Changing the side chains of a minibinder to a guanylate cyclase domain-containing protein

Target, a guanylate cyclase domain-containing protein from Pseudonocardiaceae: MNLLALERTVVRVDVVDSSSGGVTRQRHLDRALGTVLDQVVDSVRHSRYADAECFRRDDGDSATLLVGAQVPGAWIASDLMRELTIALHDVNRPVHDDYRLRLRIAVDHGPTVMDPPHVNGEAVVTAARLVDAPALRRFVADERDVDFGLIVSDRFHRDVVLAGERGLGLVRFEPVEVVVKDFRQPAWLQVG

Starting binder, 64 residues: MTKKEFLQELIALMKKNIRVNKKAYEGDKKDSQYALERVKAAYEKNDTDYKAALAQLEEALAKV

Modelled complex:
């Protein structure tokens, strides 16, 4: 049943340093991620896009959100990322630095095919590749004052970010080249 | 789940997508006077895509 490719925004989330430390730390990070993602999905549910498709697939220390095209990419890159910032701040406030939840985030959009629990499409693959970009990993390692780093595909940057809507004109993105075997694409790392 | 039941669920989803898209558009155009052309274009593209998908699903269901 592969007849319905619909435009969706893909948000891929990976936990920074998820495999280090002991089982107690790993369990905390898994719970904290669940709490943060619940709050992020709730922000969609309490917006004017409440009824839009928002599919969430958790994979241990990672997760993927697929958001229907009714939700503007600018809202996802601005308003949703602000809600993520708030959620991370709240979950991290009471914990020691060793238990601080930090994330790498990658966003793309494009045609996707949903046959739950399975999801297919170039945007899903691209987001999964971008979330592992060395430039993004270095950013989160160097910028200890933020709880997440964001990288967006060249397509998403061109189609959404450059329009500057919802304050995106005030956000600084730098071009990076992401190379993984047969995947070679420019992408854009949020630096400010 | 049978093929018929699966198609019926997808049809319901597309009908919901069409309704939700219109609701989002009505809210977005009130908030985005500076970008009204982009908001309208996005609405129209999504509306076209969902209605085309709905028509394909309805045709497939009729053959089951």
């Amino acid at each position: 049943m592969n007849l319905l490719a619909l435009e969706r925004t893909v948000v891929r989330v990976d936990v920074v340093d998820s495999s280090s430390g002991g089982v107690t730390r790993q369990r905390h990070l898994d719970r904290a991620l669940g709490t943060v993602l619940d709050q992020v999905v709730d922000s969609v549910r309490h917006s004017r896009y409440a009824d839009a498709e928002c599919f969430r697939r958790d994979d241990g220390d990672s997760a993927t959100l697929l958001v229907g095209a009714q939700v503007p990419g600018a809202w996802i890159a601005s308003d949703l990322m602000r809600e993520l910032t708030i959620a991370l701040h709240d979950v991290n406030r009471p914990v020691h630095d060793d238990y601080r939840l930090r994330l790498r985030i990658a966003v793309d959009h494009g045609p996707t095919v949903m046959d739950p629990p399975h999801v297919n499409g170039e945007a899903v693959v691209t987001a999964a590749r971008l979330v592992d970009a060395p430039a993004l990993r270095r950013f989160v390692a160097d910028e200890r004052d933020v709880d997440f780093g964001l990288i967006v595909s060249d397509r998403f940057h061109r189609d959404v970010v450059l329009a500057g809507e919802r304050g995106l004109g005030l956000v600084r993105f730098e071009p990076v080249e992401v190379v993984v075997k047969d995947f070679r694409q420019p992408a854009w790392l949020q630096v400010g | 789940m049978t093929k018929k039941e699966f198609l019926q669920e997808l049809i319901a989803l597309m009908k919901k997508n069409i309704r939700v898209n219109k609701k989002a558009y009505e809210g977005d155009k009130k908030d985005s006077q500076y970008a009204l052309e982009r908001v309208k274009a996005a609405y129209e593209k999504n509306d076209t895509d969902y209605k085309a998908a709905l028509a394909q699903l309805e045709e497939a269901l009729a053959k089951v």

The target's site lies mostly on loops. It includes a hydrophobic patch (Leu3, Leu4 and the strand residue Leu6), a largely polar stretch from Arg48 to Glu53, Ala69 and Gln70, and the charged pair Glu165 and Arg166. The binder presents two helices and their connecting loop.

All structures and effects on binding here come from computation, not measurement. Each variant is compared with the baseline, the best design so far.

Variant 1. Our calculations indicate that tryptophan in place of Lys3, in the binder's first helix, is neutral toward complex formation. Neither side chain holds a steady contact, so the large ring apparently has nothing to grip. Binder Leu57 loses its packing against target Leu4 at no evident cost. The starting design remains the baseline.

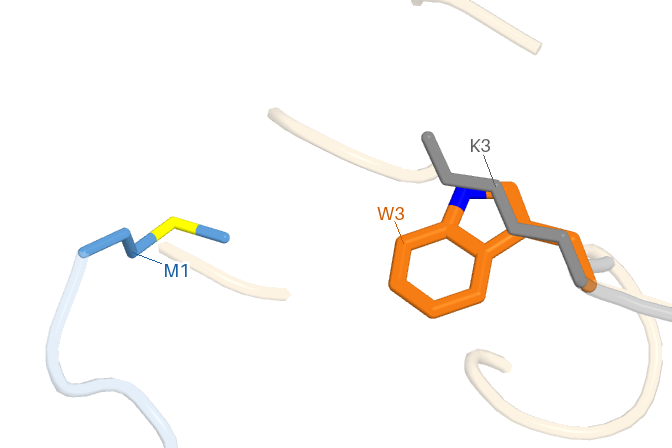
Tryptophan in place of Lys3 near target Met1, with the old side chain gray, the new one orange and the target's residues blue. Dashes in these pictures mark polar contacts in a single prediction; only those that persist from model to model count as bonds in the text.

Variant 2. Should the binder carry leucine in place of Phe6, asparagine in place of Tyr50 and glycine in place of Ala53, its predicted affinity falls steeply. No reliable bound structure emerges. In the baseline, Phe6 rests on target Met1, while Tyr50, in the second helix, packs against target Leu6 and Gln70 and hydrogen-bonds to the latter. Asparagine may be too short to span both, and glycine may loosen the helix.

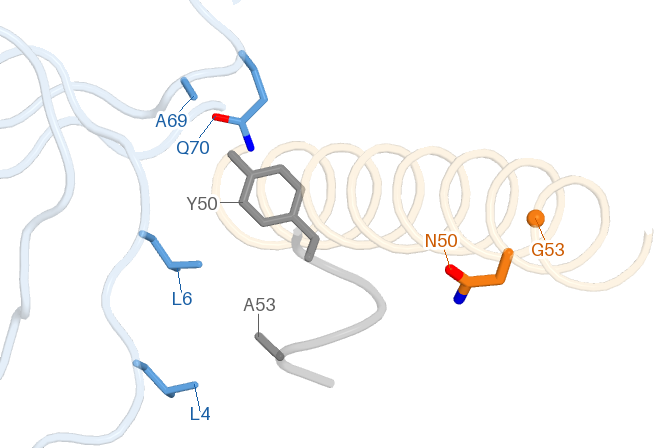
Asparagine 50 and glycine 53, overlaid on the baseline pose near target Leu4, Leu6, Ala69 and Gln70.

Variant 3. Given tyrosine in place of Lys16, threonine in place of Val20 and asparagine in place of Asp31, modelled binding drops sharply. The complex becomes too uncertain to read. Binder Lys16 and Val20 normally pack against target Asp51, with Val20 also reaching Ala52 and Gln70, and the loop residue Asp31 forms a salt bridge with target Arg48. Any of the changes could be responsible.

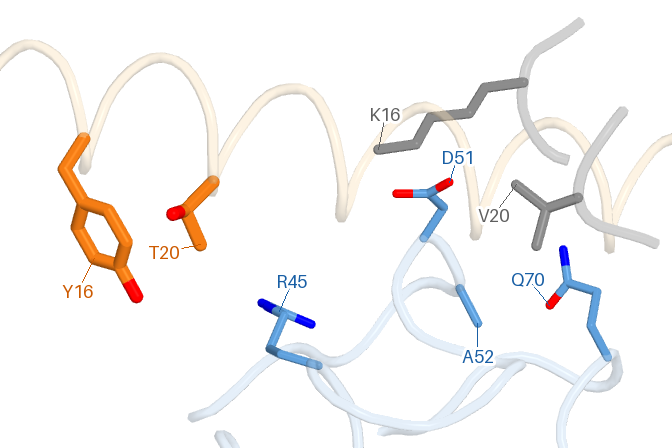
Tyrosine 16 and threonine 20, overlaid on the baseline pose near target Asp51, Ala52 and Gln70.

Variant 4. With threonine in place of Val20, glutamine in place of Ala24 and isoleucine in place of Ala53, computed binding is far inferior to the baseline's. There is no dependable pose. Ala24 lies against target Tyr49 and Ala53 grazes target Leu4 and Leu6, so larger residues may not fit. Threonine 20, shared with the previous variant, is also a suspect.

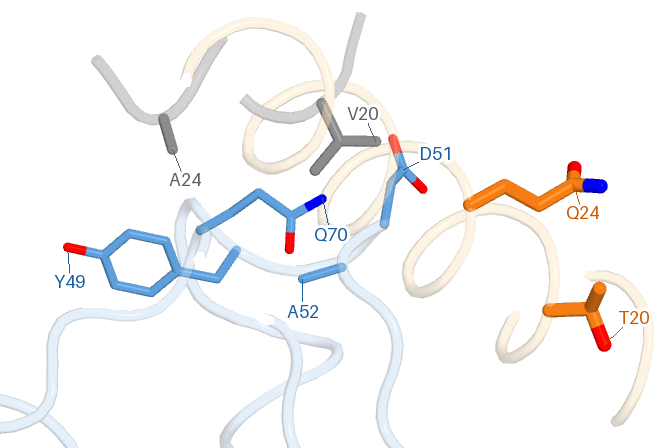
Glutamine 24 and threonine 20, overlaid on the baseline pose near target Tyr49, Asp51, Ala52 and Gln70.

Variant 5. As a result of leucine in place of Phe6, tryptophan in place of Tyr50 and arginine in place of Leu57, much predicted affinity is lost. The binder's placement is unresolved. Tryptophan lacks tyrosine's hydroxyl, and arginine brings charge where Leu57 meets the nonpolar target Leu4, but their effects cannot be separated from that of losing Phe6.

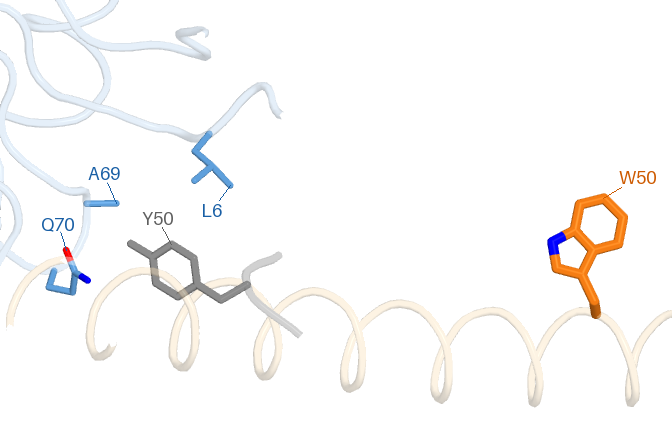
Tryptophan 50, overlaid on the baseline pose near target Leu6, Ala69 and Gln70.

Variant 6. Our calculations indicate that asparagine in place of Lys23, isoleucine in place of Asn46 and leucine in place of Tyr50 strongly disfavor complex formation. No credible pose results. The changes remove Lys23's salt bridge to target Asp51, along with the groups that hydrogen-bond from Asn46 to the target's Ala69 backbone and from Tyr50 to its Gln70. Their combined loss may be too much.

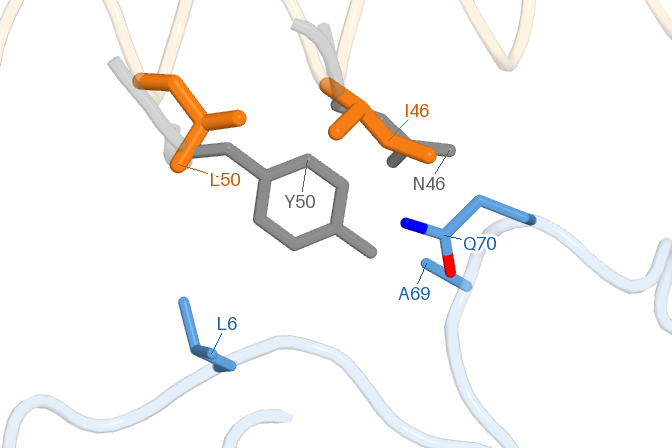
Isoleucine 46 and leucine 50 near target Leu6, Ala69 and Gln70.

Variant 7. Should the binder carry glutamine in place of Lys16, its predicted affinity holds steady. Where lysine packs against target Asp51, glutamine hydrogen-bonds to its backbone. Binder Leu13 gains contact with target Glu53, but Lys23 loses its salt bridge, so gains and losses may cancel.

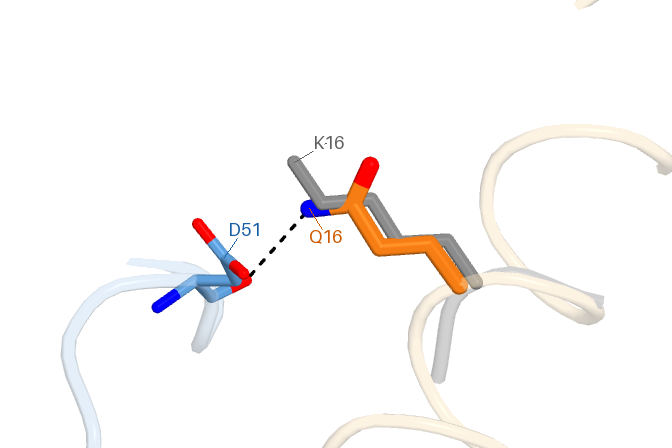
Glutamine in place of Lys16 beside target Asp51.

Variant 8. Given asparagine in place of Lys16, modelled binding stays level. The shorter amide also hydrogen-bonds to the backbone of target Asp51. Binder Arg19 now pairs with that aspartate and Tyr34 packs against target Glu165, yet these additions bring no clear benefit.

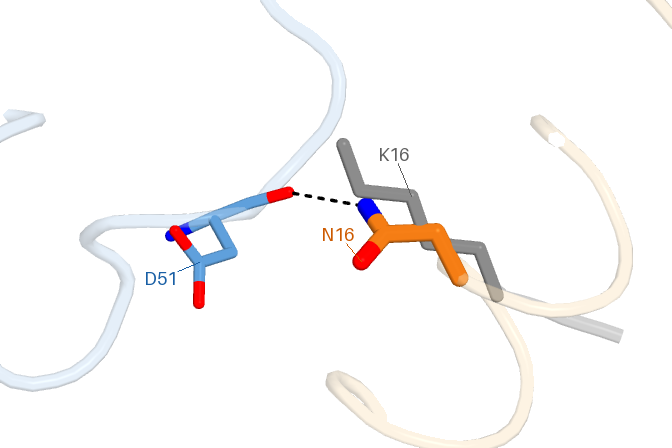
Asparagine in place of Lys16 beside target Asp51.

Variant 9. With tryptophan in place of Leu10, computed binding is about the same as the baseline's. Leucine has no steady contact, whereas the ring reaches from the first helix to target Leu3 and Leu4. That hydrophobic gain may be offset, since binder Asn17 loses a backbone hydrogen bond with target Gln70 and Lys23 its salt bridge.

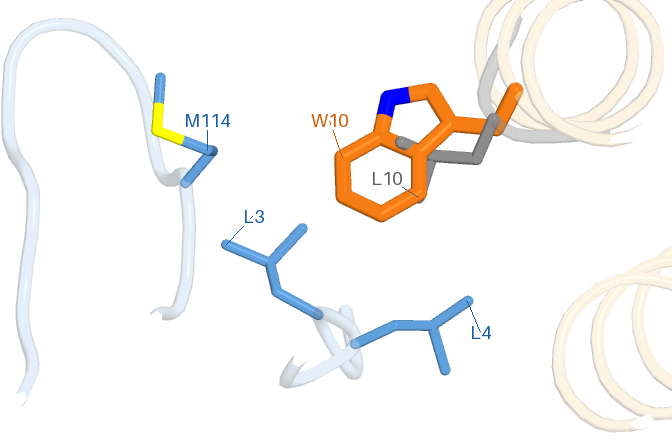
Tryptophan in place of Leu10 near target Leu3, Leu4 and Met114.

Variant 10. As a result of tyrosine in place of both Lys16 and Asp28, and leucine in place of Ala35, predicted affinity suffers a large loss. No trustworthy complex forms. Asp28 ends the first helix, pairing with target Arg48 and hydrogen-bonding to Tyr49, and a bulky neutral ring seems a poor substitute. However, tyrosine 16 or a larger residue at 35, beside target Glu165, could contribute.

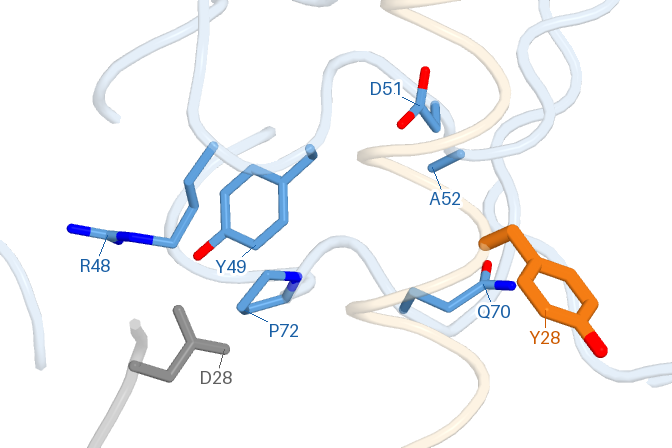
Tyrosine 28, overlaid on the baseline pose near target Arg48, Tyr49 and Pro72.

Variant 11. Our calculations indicate that alanine in place of both Arg19 and Val20, with asparagine in place of Asp31, is neutral toward complex formation. Position 19 has no steady contact either way. Alanine 20 reaches only target Asp51, and asparagine 31 packs against target Arg48 without a salt bridge. This tolerance shifts suspicion in variant 3 toward tyrosine 16 or threonine 20. The baseline is still the starting design.

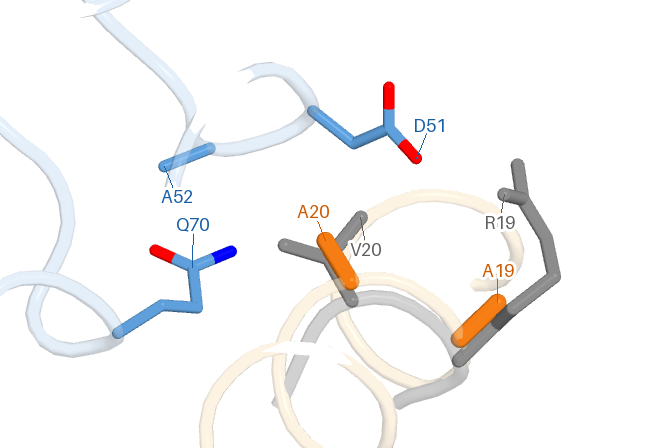
Alanines 19 and 20 near target Asp51, Ala52 and Gln70.

Variant 12. Should the binder carry asparagine in place of Val20, its predicted affinity rises. Valine's contacts with target Ala52 and Gln70 give way to a hydrogen bond with the Asp51 backbone, while packing on Asp51 persists. Binder Leu13 and Asn17 also engage target Glu53, although Asn17 loses its backbone bond with Gln70. An amide plausibly suits this polar loop. This variant becomes the baseline.

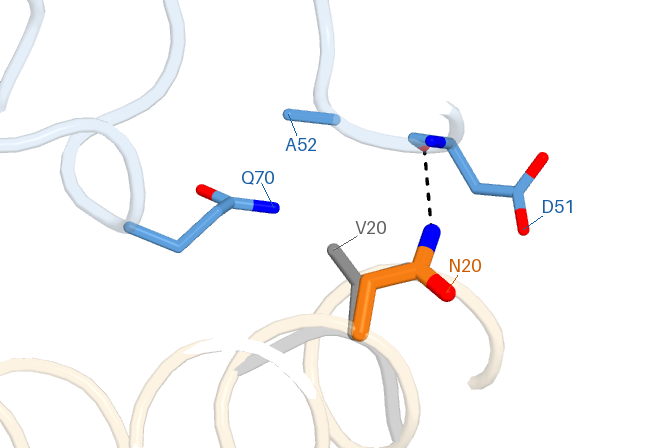
Asparagine in place of Val20 near target Asp51, Ala52 and Gln70.

Variant 13. Given phenylalanine in place of Asn46, modelled binding drops steeply. The pose is no longer well defined. Asparagine sits against target Ala69 and hydrogen-bonds to its backbone, which a phenyl ring cannot do. Together with variant 6, this suggests that the spot needs a compact polar group.

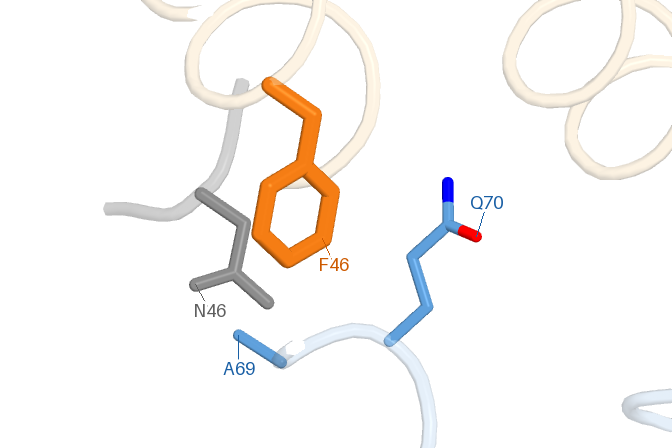
Phenylalanine in place of Asn46 near target Ala69 and Gln70.

Variant 14. With valine in place of Leu10, computed binding is far inferior to the baseline's. No convincing pose remains. Leucine only brushes target Leu3, so the contacts do not explain this. Since tryptophan is tolerated in variant 9, the smaller, beta-branched valine may weaken the binder's own helix or core.

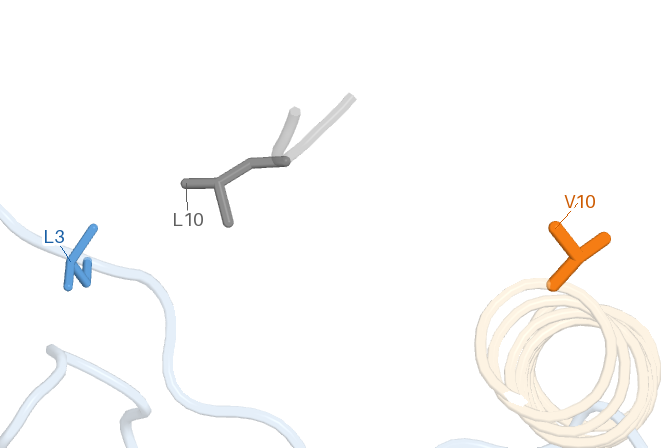
Valine 10, overlaid on the baseline pose near target Leu3.

Variant 15. As a result of glycine in place of Ala24, histidine in place of Tyr50 and glutamate in place of Ala53, predicted affinity is greatly reduced. The binding mode is uncertain. Glycine removes the methyl facing target Tyr49, histidine may fall short of target Leu6 and Gln70, and glutamate puts charge beside target Leu4. None is tested alone.

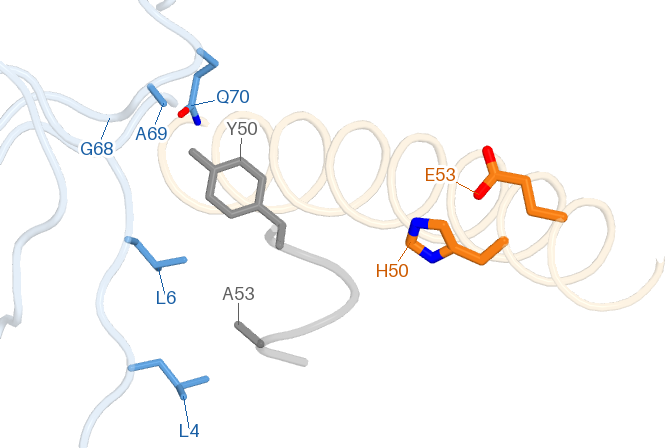
Histidine 50 and glutamate 53, overlaid on the baseline pose near target Leu4, Leu6, Ala69 and Gln70.

Variant 16. Our calculations indicate that valine in place of Asn20, glutamate in place of Gly27 and asparagine in place of Ala35 together favor complex formation. Valine regains target Ala52 and Gln70, while the binder's contacts with Glu53 disappear. Glycine 27 hardly reaches target Arg48, but glutamate packs against it, with a complementary charge that may help. Asparagine 35 keeps alanine's backbone hydrogen bond to target Glu165. The changes are carried forward together.

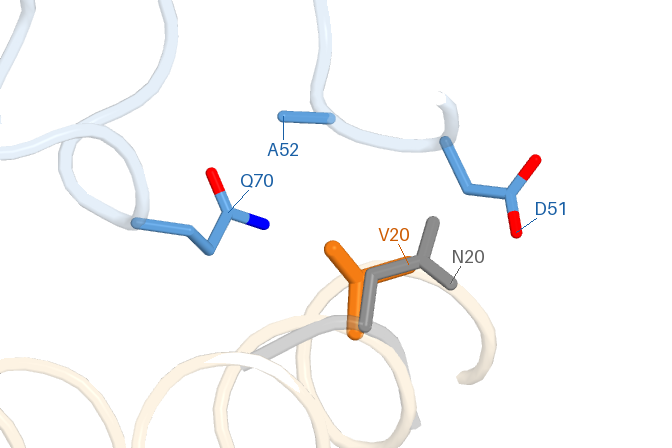
Valine in place of Asn20 near target Asp51, Ala52 and Gln70.

The best design overall is variant 16: MTKKEFLQELIALMKKNIRVNKKAYEEDKKDSQYNLERVKAAYEKNDTDYKAALAQLEEALAKV

Its predicted binding is far better than the starting design's, with a confidently modelled interface. Because Val20 is restored, only Glu27 and Asn35 differ from the start, and the gain belongs to them as a pair. The binder's loop now engages the target more fully: Asp31 and Gln33 meet Arg166, and Tyr34 hydrogen-bonds to Tyr49 and packs against Pro72.

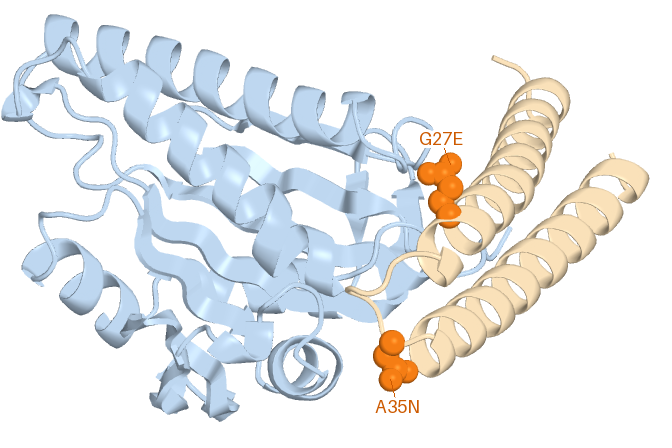
The final complex, with the target pale blue, the binder pale orange and side chains that differ from the start as orange spheres.

For this target, the predictions favor acidic binder residues at 27, 28 and 31 around target Arg48, with Asn35 and Arg38 facing target Glu165. They favor Asn46 against the target's Ala69 backbone, Asn17 beside its Gln70, and Tyr50 bridging its Leu6 and Gln70, although Tyr50 is only ever changed alongside other residues. Binder position 20 accepts valine or asparagine, 16 takes lysine or an amide, and 10 appears to need a large hydrophobic side chain. The clearest things to avoid are phenylalanine at 46 and valine at 10. Tyrosine at 16, threonine at 20 and replacements for Ala24 or Ala53 also deserve caution, on the weaker evidence of combined changes.